The starting design is an 89-residue helical minibinder that rests its first and third helices against MlaC, the binding protein of the intermembrane phospholipid transport system of Haemophilus influenzae. Every structure and every judgment of binding here is computed, and none is measured.

Target sequence: ETSPYVLMQQAADKLFSDIQANQSKIKQDPNYLRTIVRNDLLPYVNLEYAGSKVLGSYYKSTSAEQREKFFKTFGELIEQKYAQALTNYSNQKIQIESEKELGDNNFINIRVNIIQANGVAPILLYFKWRKGNKSGEWKVYDMVGAGVSMLEDTIKNWVGILNKQGIDTLITKMQQSASQPIIFNQ

Starting binder sequence: SLLEEYKKEYGKLQEKYLKIYFILLWQDEPDKKELRELYKKVKKLRKKLEKAYEKVKKEGASESIKKDYEELIKKIRRMERRLERILSQ

Backbone model:
């Protein structure tokens, strides 16, 4: 059973090694970052837990088919968003905080620092990890950057759509966003 | 020193930029008023940096100091361009 600190290090190492090894390919086609994110990051993400939190109380009013489509689209959206954010990566060093005692906790936040040159303060990220009740496996369900929880912000912005227009409309909007190409210079 | 003050100012603007950037990634209709205010501050800092850089070059500053200014100017210019693109959409 692998600790979330080990998993966080493994994910970071794999991701940035693959970006460095494929810089020419990414430069020619930034959409290749989506492949890297899908292969190197998504296996560490608990899409069902995070997506279920997004649906919240509307979960019970959705069909199994709607939820299956929602989770699939949610994964594609996360892939697009993280790939787009990674166009900003410029070989900064990544520092994961020292492992702390887990005890009986099924939830833990892990700080990741992106080290910047020339005395500029590091960028602080926190990854929220959850141990699956059945699997016993640790997976990421949220990221906090600059004091903003991505999961909480997503819930806040989408609850209006779910309430007024329903899950099918939300899925359509998610599909539109997930289909956006990856573009450098953003 | 003045350079260190500029590095701190850049860090504060970067933190605000990252907060807005993370929000924008997931929102359909972001509030552009905060972006415009940030854009003005970023542009102001870029101009101050460029002016200070020209001054230190004329005064014979070390290669280390000149390189620090160049890298910071590169970073602030990149942030300015990204804000321009977001605001033009």
């Amino acid at each position: 059973e692998t600790s979330p600190y080990v998993l966080m290090q493994q994910a970071a190492d794999k991701l940035f090694s693959d970006i460095q090894a494929n810089q020419s390919k990414i430069k020619q086609d930034p959409n290749y970052l989506r492949t890297i994110v899908r292969n190197d990051l998504l296996p560490y993400v608990n899409l069902e837990y995070a997506g279920s939190k997004v649906l919240g109380s509307y979960y019970k009013s959705t069909s199994a088919e709607q939820r299956e489509k929602f989770f699939k689209t949610f994964g594609e959206l996360i892939e697009q968003k993280y790939a787009q954010a990674l166009t900003n990566y410029s070989n900064q060093k990544i520092q994961i905080e020292s492992e702390k005692e887990l005890g009986d906790n099924n939830f833990i936040n892990i700080r990741v620092n992106i080290i910047q040159a020339n005395g500029v303060a590091p960028i602080l990220l926190y990854f929220k990890w959850r141990k699956g009740n059945k699997s016993g496996e640790w997976k990421v369900y949220d990221m906090v950057g600059a004091g903003v929880s991505m999961l909480e912000d997503t819930i806040k912005n989408w609850v209006g759509i779910l309430n007024k227009q329903g899950i099918d409309t939300l899925i359509t909007k998610m599909q539109q966003s997930a289909s956006q190409p990856i573009i450098f210079n953003q | 020193s003045l350079l260190e003050e500029y590095k701190k100012e850049y860090g504060k603007l970067q933190e605000k930029y990252l907060k807005i950037y993370f929000i924008l990634l997931w929102q359909d209709e972001p509030d552009k008023k905060e972006l415009r205010e940030l854009y003005k501050k970023v542009k102001k800092l870029r101009k101050k940096l460029e002016k200070a850089y020209e001054k230190v070059k004329k005064e014979g500053a070390s290669e280390s100091i000149k390189k620090d200014y160049e890298e910071l100017i590169k970073k602030i210019r990149r942030m300015e361009r990204r804000l321009e693109r977001i605001l033009s959409q």

On binder helix 1, Phe22 meets a hydrophobic patch formed by target Leu125, Met143, Gly145 and Met150, while Gln14 hydrogen bonds to target Gln116. Just beyond that helix, binder Trp26 lies against target Leu77, Ile78 and Lys81. Helix 3 faces more polar ground, including target Asn88, Asn118 and Asn185. Each variant is made from, and compared with, the best binder so far, called the parent sequence. Substitutions always refer to the binder.

The first variant is Arg78Leu, on helix 3, where the arginine has no consistent partner on the target. The modelled interaction stays about the same. Leucine reaches target Asn185 and Gln186, while binder Arg85 loses its hydrogen bond to the Asn185 backbone, so gains and losses may cancel.

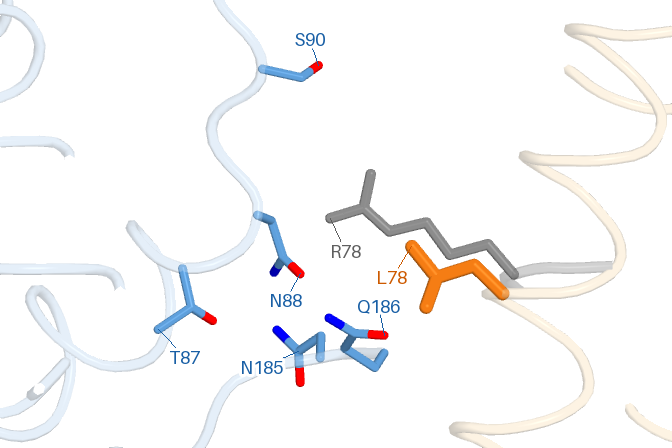
Arg78Leu near target Asn88, Asn185 and Gln186, with the old side chain in gray, the new one in orange and target residues in blue. These views use one predicted model apiece and draw its polar contacts as dashes; the description keeps to bonds found in a majority of the models.

Arg82Ser, one turn along, replaces an arginine that lies against target Asn88 and hydrogen bonds to it. Predicted binding is essentially unchanged. Serine touches target Asn185 instead, and binder Tyr21 picks up target Gln84 and Ala85, which may compensate for the lost bond.

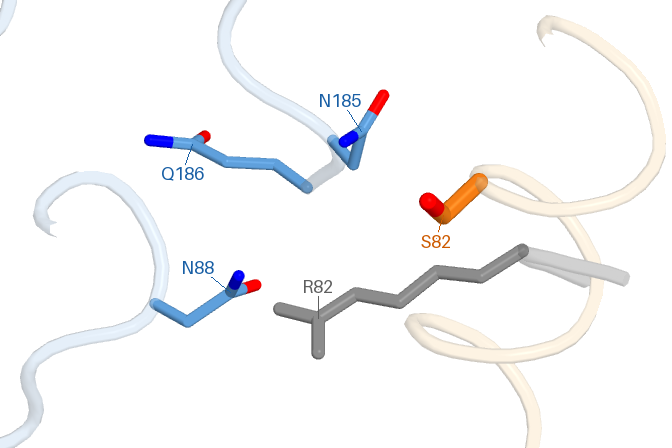
Arg82Ser with target Asn88, Asn185 and Gln186.

Arg82Met exchanges the same partner of target Asn88 for a long, nonpolar side chain. The modelled interaction probably gets weaker. Methionine also moves to target Asn185. Since serine gives up Asn88 at no evident cost, the likelier problem is a greasy side chain among polar amides.

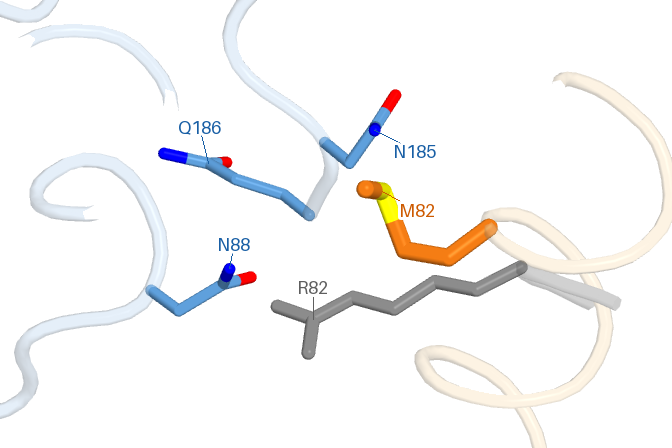
Arg82Met beside target Asn88, Asn185 and Gln186.

The next variant pairs Gln14Gly with Trp26Tyr. The glutamine bonds to target Gln116 and touches Ile123, and the tryptophan covers target Leu77, Ile78 and Lys81. This variant is expected to be a weaker binder, and it cannot be placed reliably on the target. Glycine tends to loosen a helix and tyrosine offers less nonpolar surface than tryptophan, so either could be responsible.

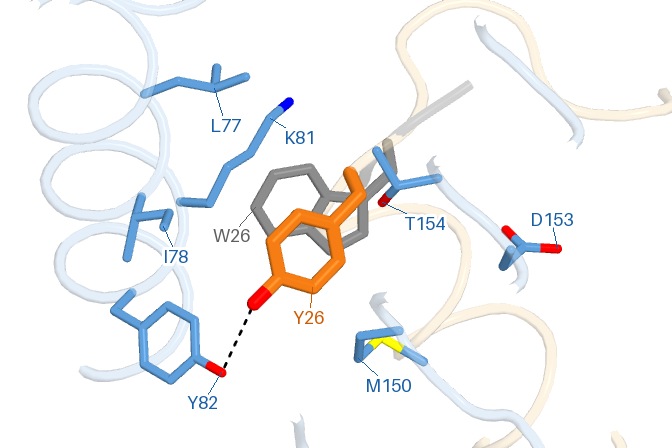
Trp26Tyr among target Leu77, Ile78, Lys81, Met150 and Thr154.

Ile23Tyr and Leu25Ile alter the end of helix 1, where Ile23 touches target Val148 and Leu25 meets target Lys81, with a hydrogen bond from its own backbone. The modelled interaction gets slightly weaker. The binding geometry is too uncertain to show new contacts, but a bulky ring at 23 or a beta-branched residue at 25 may fit less well.

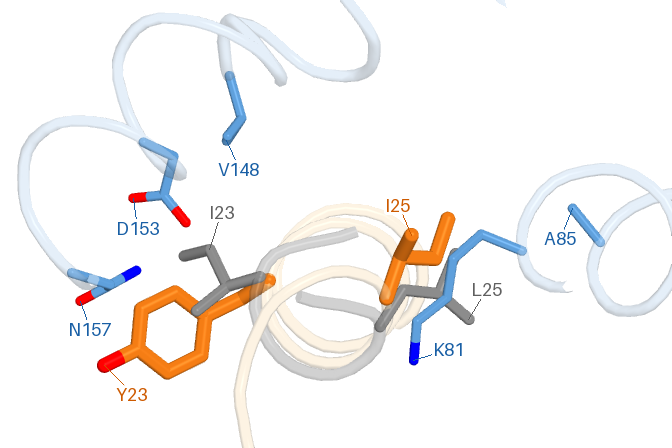
Leu25Ile and Ile23Tyr with target Lys81, Ala85, Val148, Asp153 and Asn157.

Tyr21Ser comes together with Arg82Tyr. Binder Tyr21 only grazes target Gln84, Ala85 and Asn88, whereas Arg82 hydrogen bonds to that asparagine. A weaker binder is expected, with no dependable model of the complex. Changing both neighbours of target Asn88 may leave this region poorly supported, though the two effects cannot be separated.

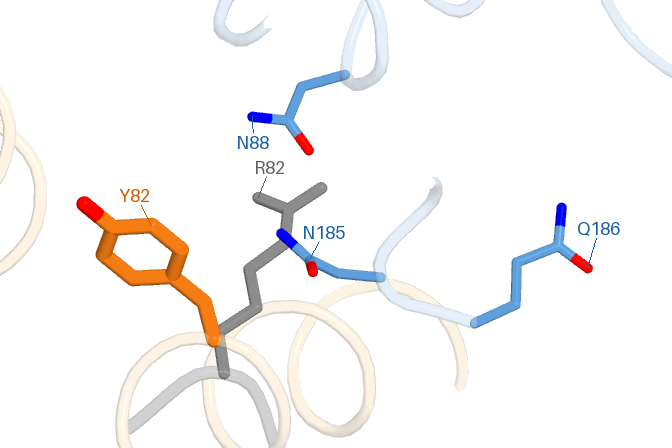
Arg82Tyr near target Asn88, Asn185 and Gln186.

Arg78Ser returns to the arginine that lacks a steady partner. The modelled interaction holds level. Serine finds no lasting contact either, and although nearby hydrogen bonds rearrange, the leucine and serine results together suggest that position 78 contributes little in this parent sequence.

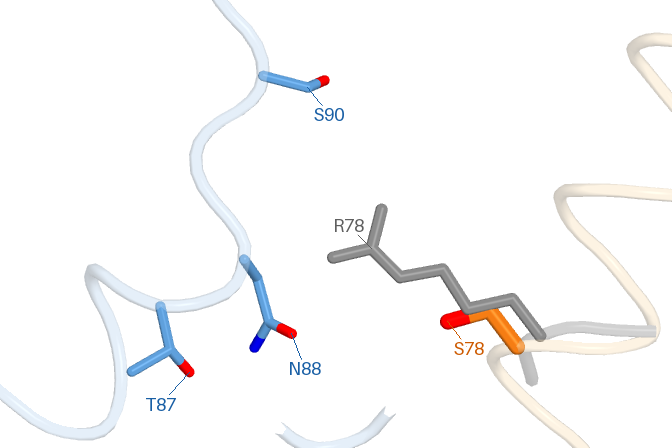
Arg78Ser with target Thr87, Asn88 and Ser90.

Phe22Leu changes the helix 1 residue that sits on target Leu125, Met143, Gly145 and Met150. The modelled interaction gets much stronger, and this variant becomes the parent sequence. Leucine keeps target Met143, Gly145 and Met150 and trades Leu125 for Val148. Meanwhile binder Leu18 moves from target Ile123 onto Gly145 and Ala146. A plausible reading is that the smaller, still hydrophobic side chain lets the helix settle against these small target residues in a way the rigid ring does not. The largest side chain is not always the best match for a hydrophobic patch.

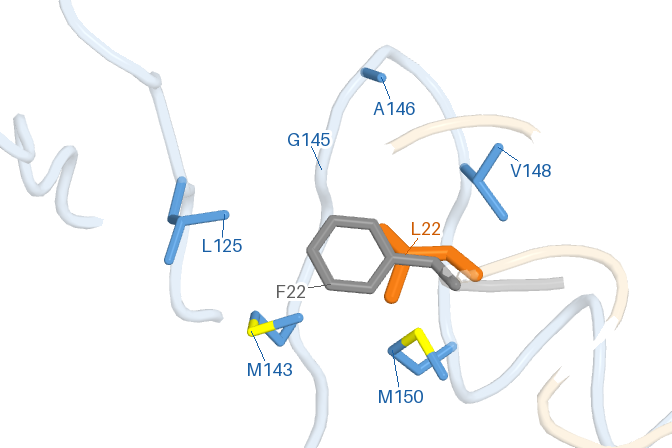
Phe22Leu among target Leu125, Met143, Gly145, Ala146, Val148 and Met150.

With Leu22 in place, Arg78Lys and Arg85Lys replace arginines that now touch target Gln186 and Asn185, respectively. Expected binding barely moves. Lys78 hydrogen bonds to target Ser90 and Lys85 to the backbone of target Phe184. Both positive charges remain, and the new polar contacts seem worth about as much as the old contacts. Neither substitution is kept.

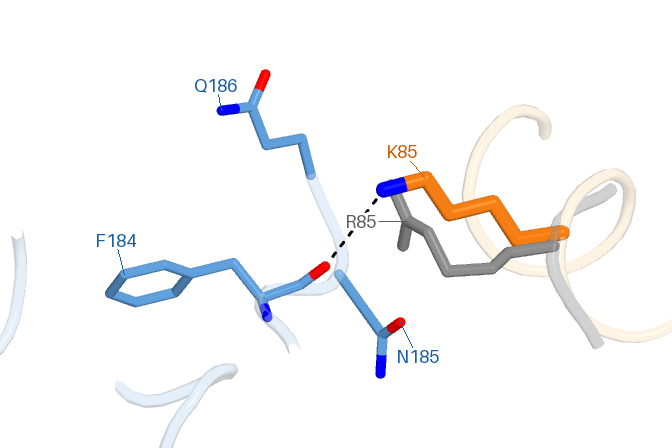
Arg85Lys beside target Phe184, Asn185 and Gln186.

Gln14Asn with Arg85His shortens the residue that meets target Gln116 and Ile123 and replaces the one resting on target Asn185. This is expected to be a much weaker binder, and no trustworthy placement emerges. Asparagine has less reach than glutamine and suits helices less well, while histidine is shorter than arginine and mostly uncharged. Both variants that alter Gln14 fare poorly, but each carries another substitution.

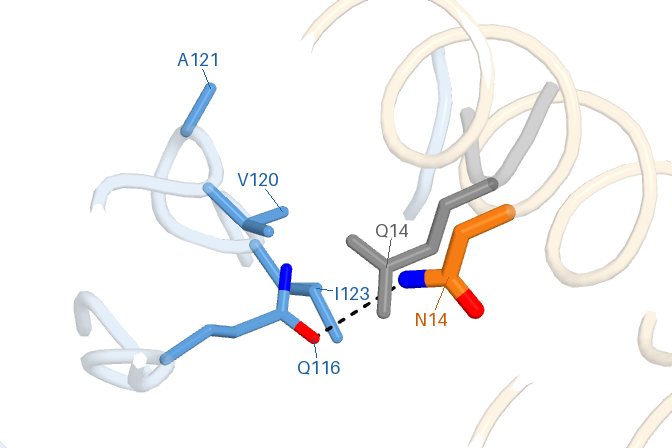
Gln14Asn with target Gln116, Val120, Ala121 and Ile123.

Arg81Tyr puts a ring on helix 3 where the arginine just brushes target Gln186. The modelled interaction is much as before. Tyrosine lies along target Asn185 and Gln186 and bonds to the latter's backbone, but binder Arg85 loses touch with Asn185. One residue may simply be taking over from another at the target's tail.

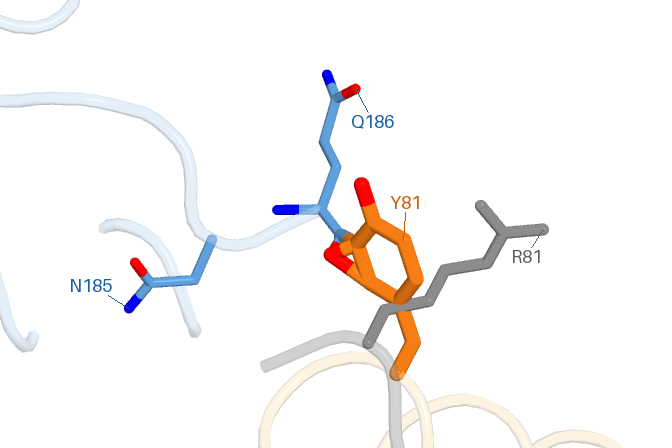
Arg81Tyr next to target Asn185 and Gln186.

Leu18Ala and Asp68Gln involve both contact helices: the leucine covers target Gly145 and Ala146, and the aspartate touches target Asn118. The modelled interaction gets much weaker, leaving the binder's position uncertain. Alanine is probably too short to cover that surface, although removing the charge at 68 could also matter.

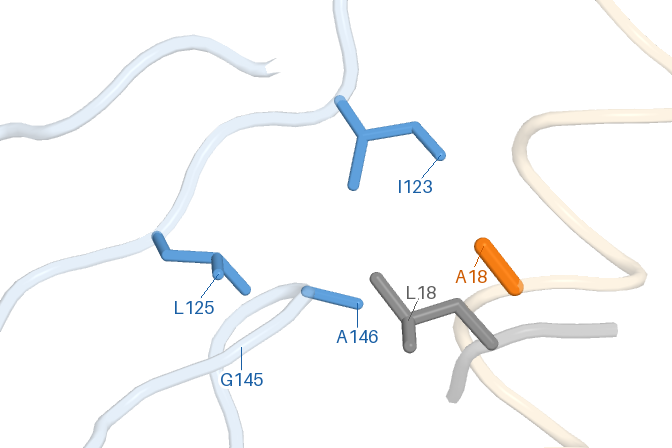
Leu18Ala near target Ile123, Leu125, Gly145 and Ala146.

Lys75Tyr and Arg82Gln both fall on helix 3. The lysine makes only glancing contact with target Gln116 and Ala117, and the arginine bonds to target Asn88. The result is expected to be a stronger binder, and both substitutions join the parent sequence. Tyr75 lies against target Gln92, Gln116 and Ala117, while Gln82 preserves the Asn88 bond. Binder Tyr10 replaces Gln14 as the hydrogen bond partner of target Gln116, and binder Lys7 gains target Gly119 and Val120. The broad ring may help seat this target loop, but neither substitution is tested alone.

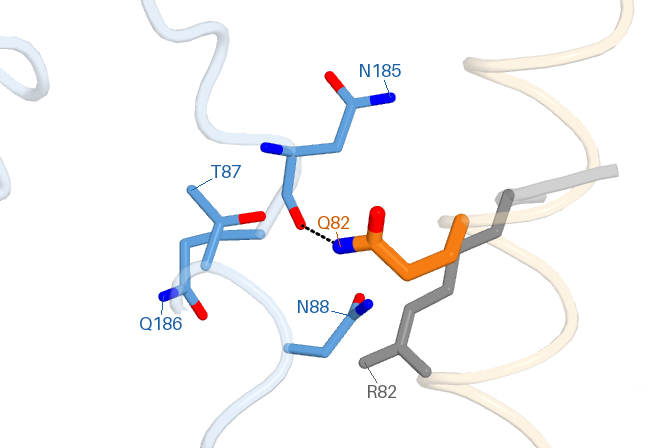
Arg82Gln with target Thr87, Asn88, Asn185 and Gln186.

Glu15Leu removes a helix 1 charge that scarcely reaches target Ala146. There is little change in the modelled interaction. Leucine makes fuller contact with that alanine, but binder Leu22 loses target Met143, so a gain at the rim of the patch may be offset at its centre.

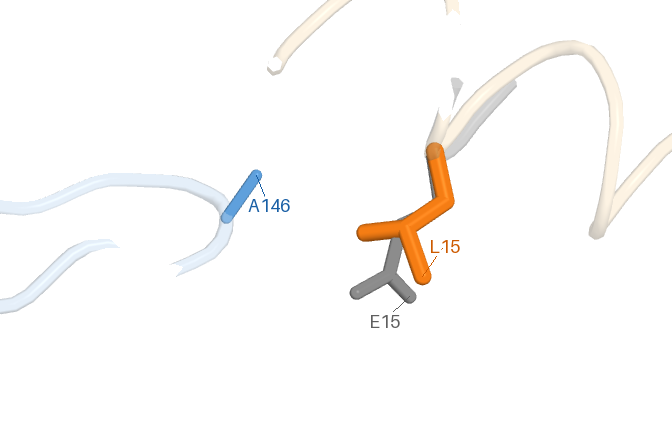
Glu15Leu beside target Ala146.

Gln27Gly with Gln82Arg changes a loop residue that skims target Asn157 and restores arginine in place of the glutamine bonded to target Asn88. Predicted binding remains comparable, so the parent sequence stands. The binder shifts, Gly27 still skims target Asn157, and Arg82 bonds to target Asn88 and the Gln186 backbone. The contacts recently gained by binder Lys7 and Tyr10 disappear, perhaps balancing the additions.

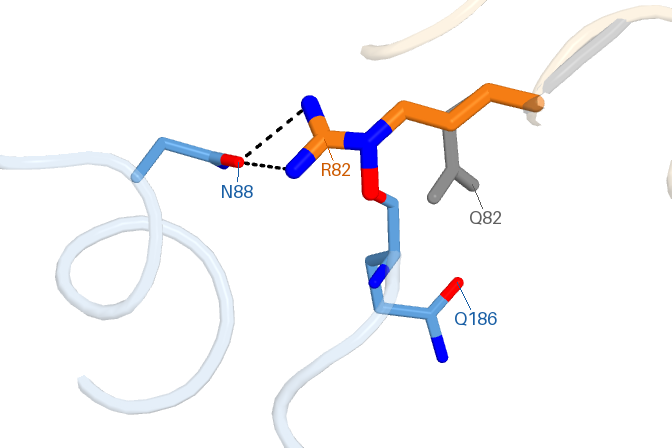
Gln82Arg with target Asn88 and Gln186, the old binder laid onto the new pose.

Gln27His tries a polar ring at the same loop position, on the fringe of target Asn157. The modelled interaction gets neither appreciably stronger nor weaker. Histidine hydrogen bonds to target Asp153 and Asn157, yet binder Leu22 loses target Met143 and Val148, and binder Trp26 loses target Trp158. The new bonds appear to come at the expense of hydrophobic packing.

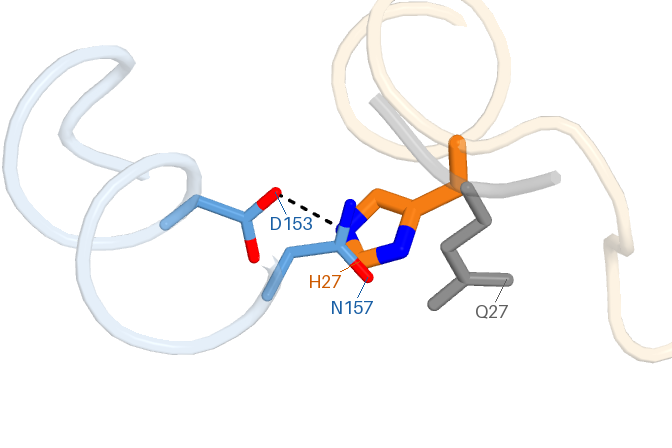
Gln27His near target Asp153 and Asn157.

Arg85Lys is now made alone, in a parent sequence whose arginine leans on target Ile183. The modelled interaction gets stronger, and the substitution is kept. Lysine rests on target Asn185, binder Tyr17 gains a hydrogen bond to target Asn88, and binder Tyr21 gains one to the backbone of target Gln84. Binder Gln82 gives up the Asn88 side chain. The shorter lysine may let helix 1 engage this polar region better. The same substitution made no clear difference alongside Arg78Lys in an earlier parent sequence, so its value seems to depend on its neighbours.

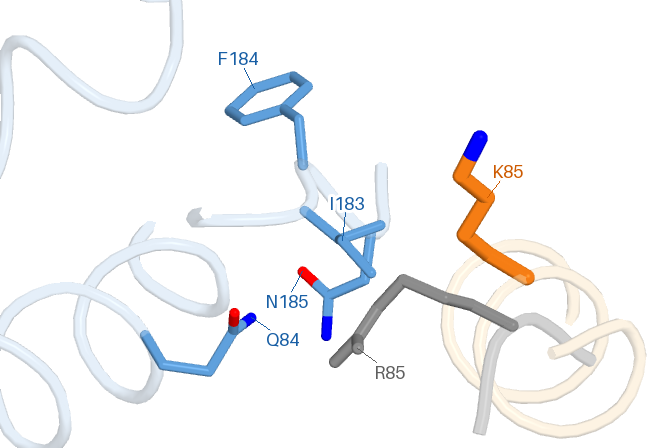
Arg85Lys with target Gln84, Ile183, Phe184 and Asn185.

The best design overall carries Phe22Leu, Lys75Tyr, Arg82Gln and Arg85Lys. Its interface is predicted with confidence, and it is expected to be a much stronger binder than the starting design.

Final binder sequence: SLLEEYKKEYGKLQEKYLKIYLILLWQDEPDKKELRELYKKVKKLRKKLEKAYEKVKKEGASESIKKDYEELIKYIRRMERQLEKILSQ

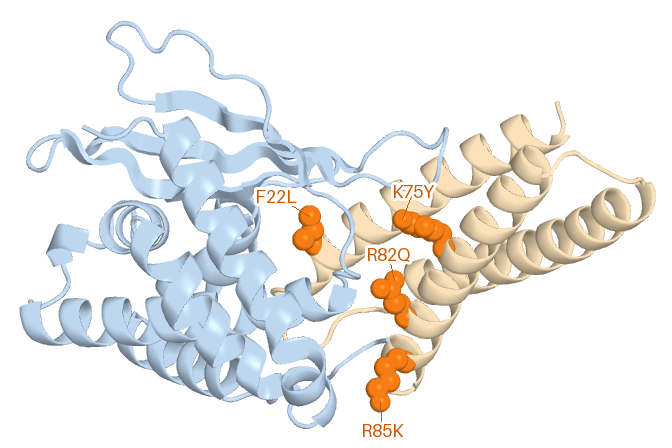
The whole final complex, with the target in pale blue, the binder in pale orange and the side chains that differ from the start as orange spheres.

Against this target, the predictions favor a well-fitted hydrophobic centre on helix 1. The clearest preference is for leucine over phenylalanine at binder position 22, facing target Met143, Gly145, Val148 and Met150. On one side, binder Leu18 covers target Gly145 and Ala146, and on the other, binder Trp26 spans target Leu77, Lys81, Met150, Thr154 and Trp158.

Around that centre, they favor side chains that can both pack and hydrogen bond. Binder Lys7, Tyr10, Asp68, Glu71 and Tyr75 hold the target loop from Gln116 to Val120, while binder Tyr17 and Tyr21 engage target Asn88. On helix 3, the preferred combination is tyrosine at 75 with glutamine at 82, joined by lysine at 85.

The predictions argue against shrinking binder Gln14, Leu18, Tyr21 or Trp26, although that evidence comes from paired substitutions, and probably against methionine at 82. Extra contacts from binder positions 15, 27, 78 and 81 bring no clear predicted gain, so a new contact at the edge is best judged together with whatever the rest of the interface gives up.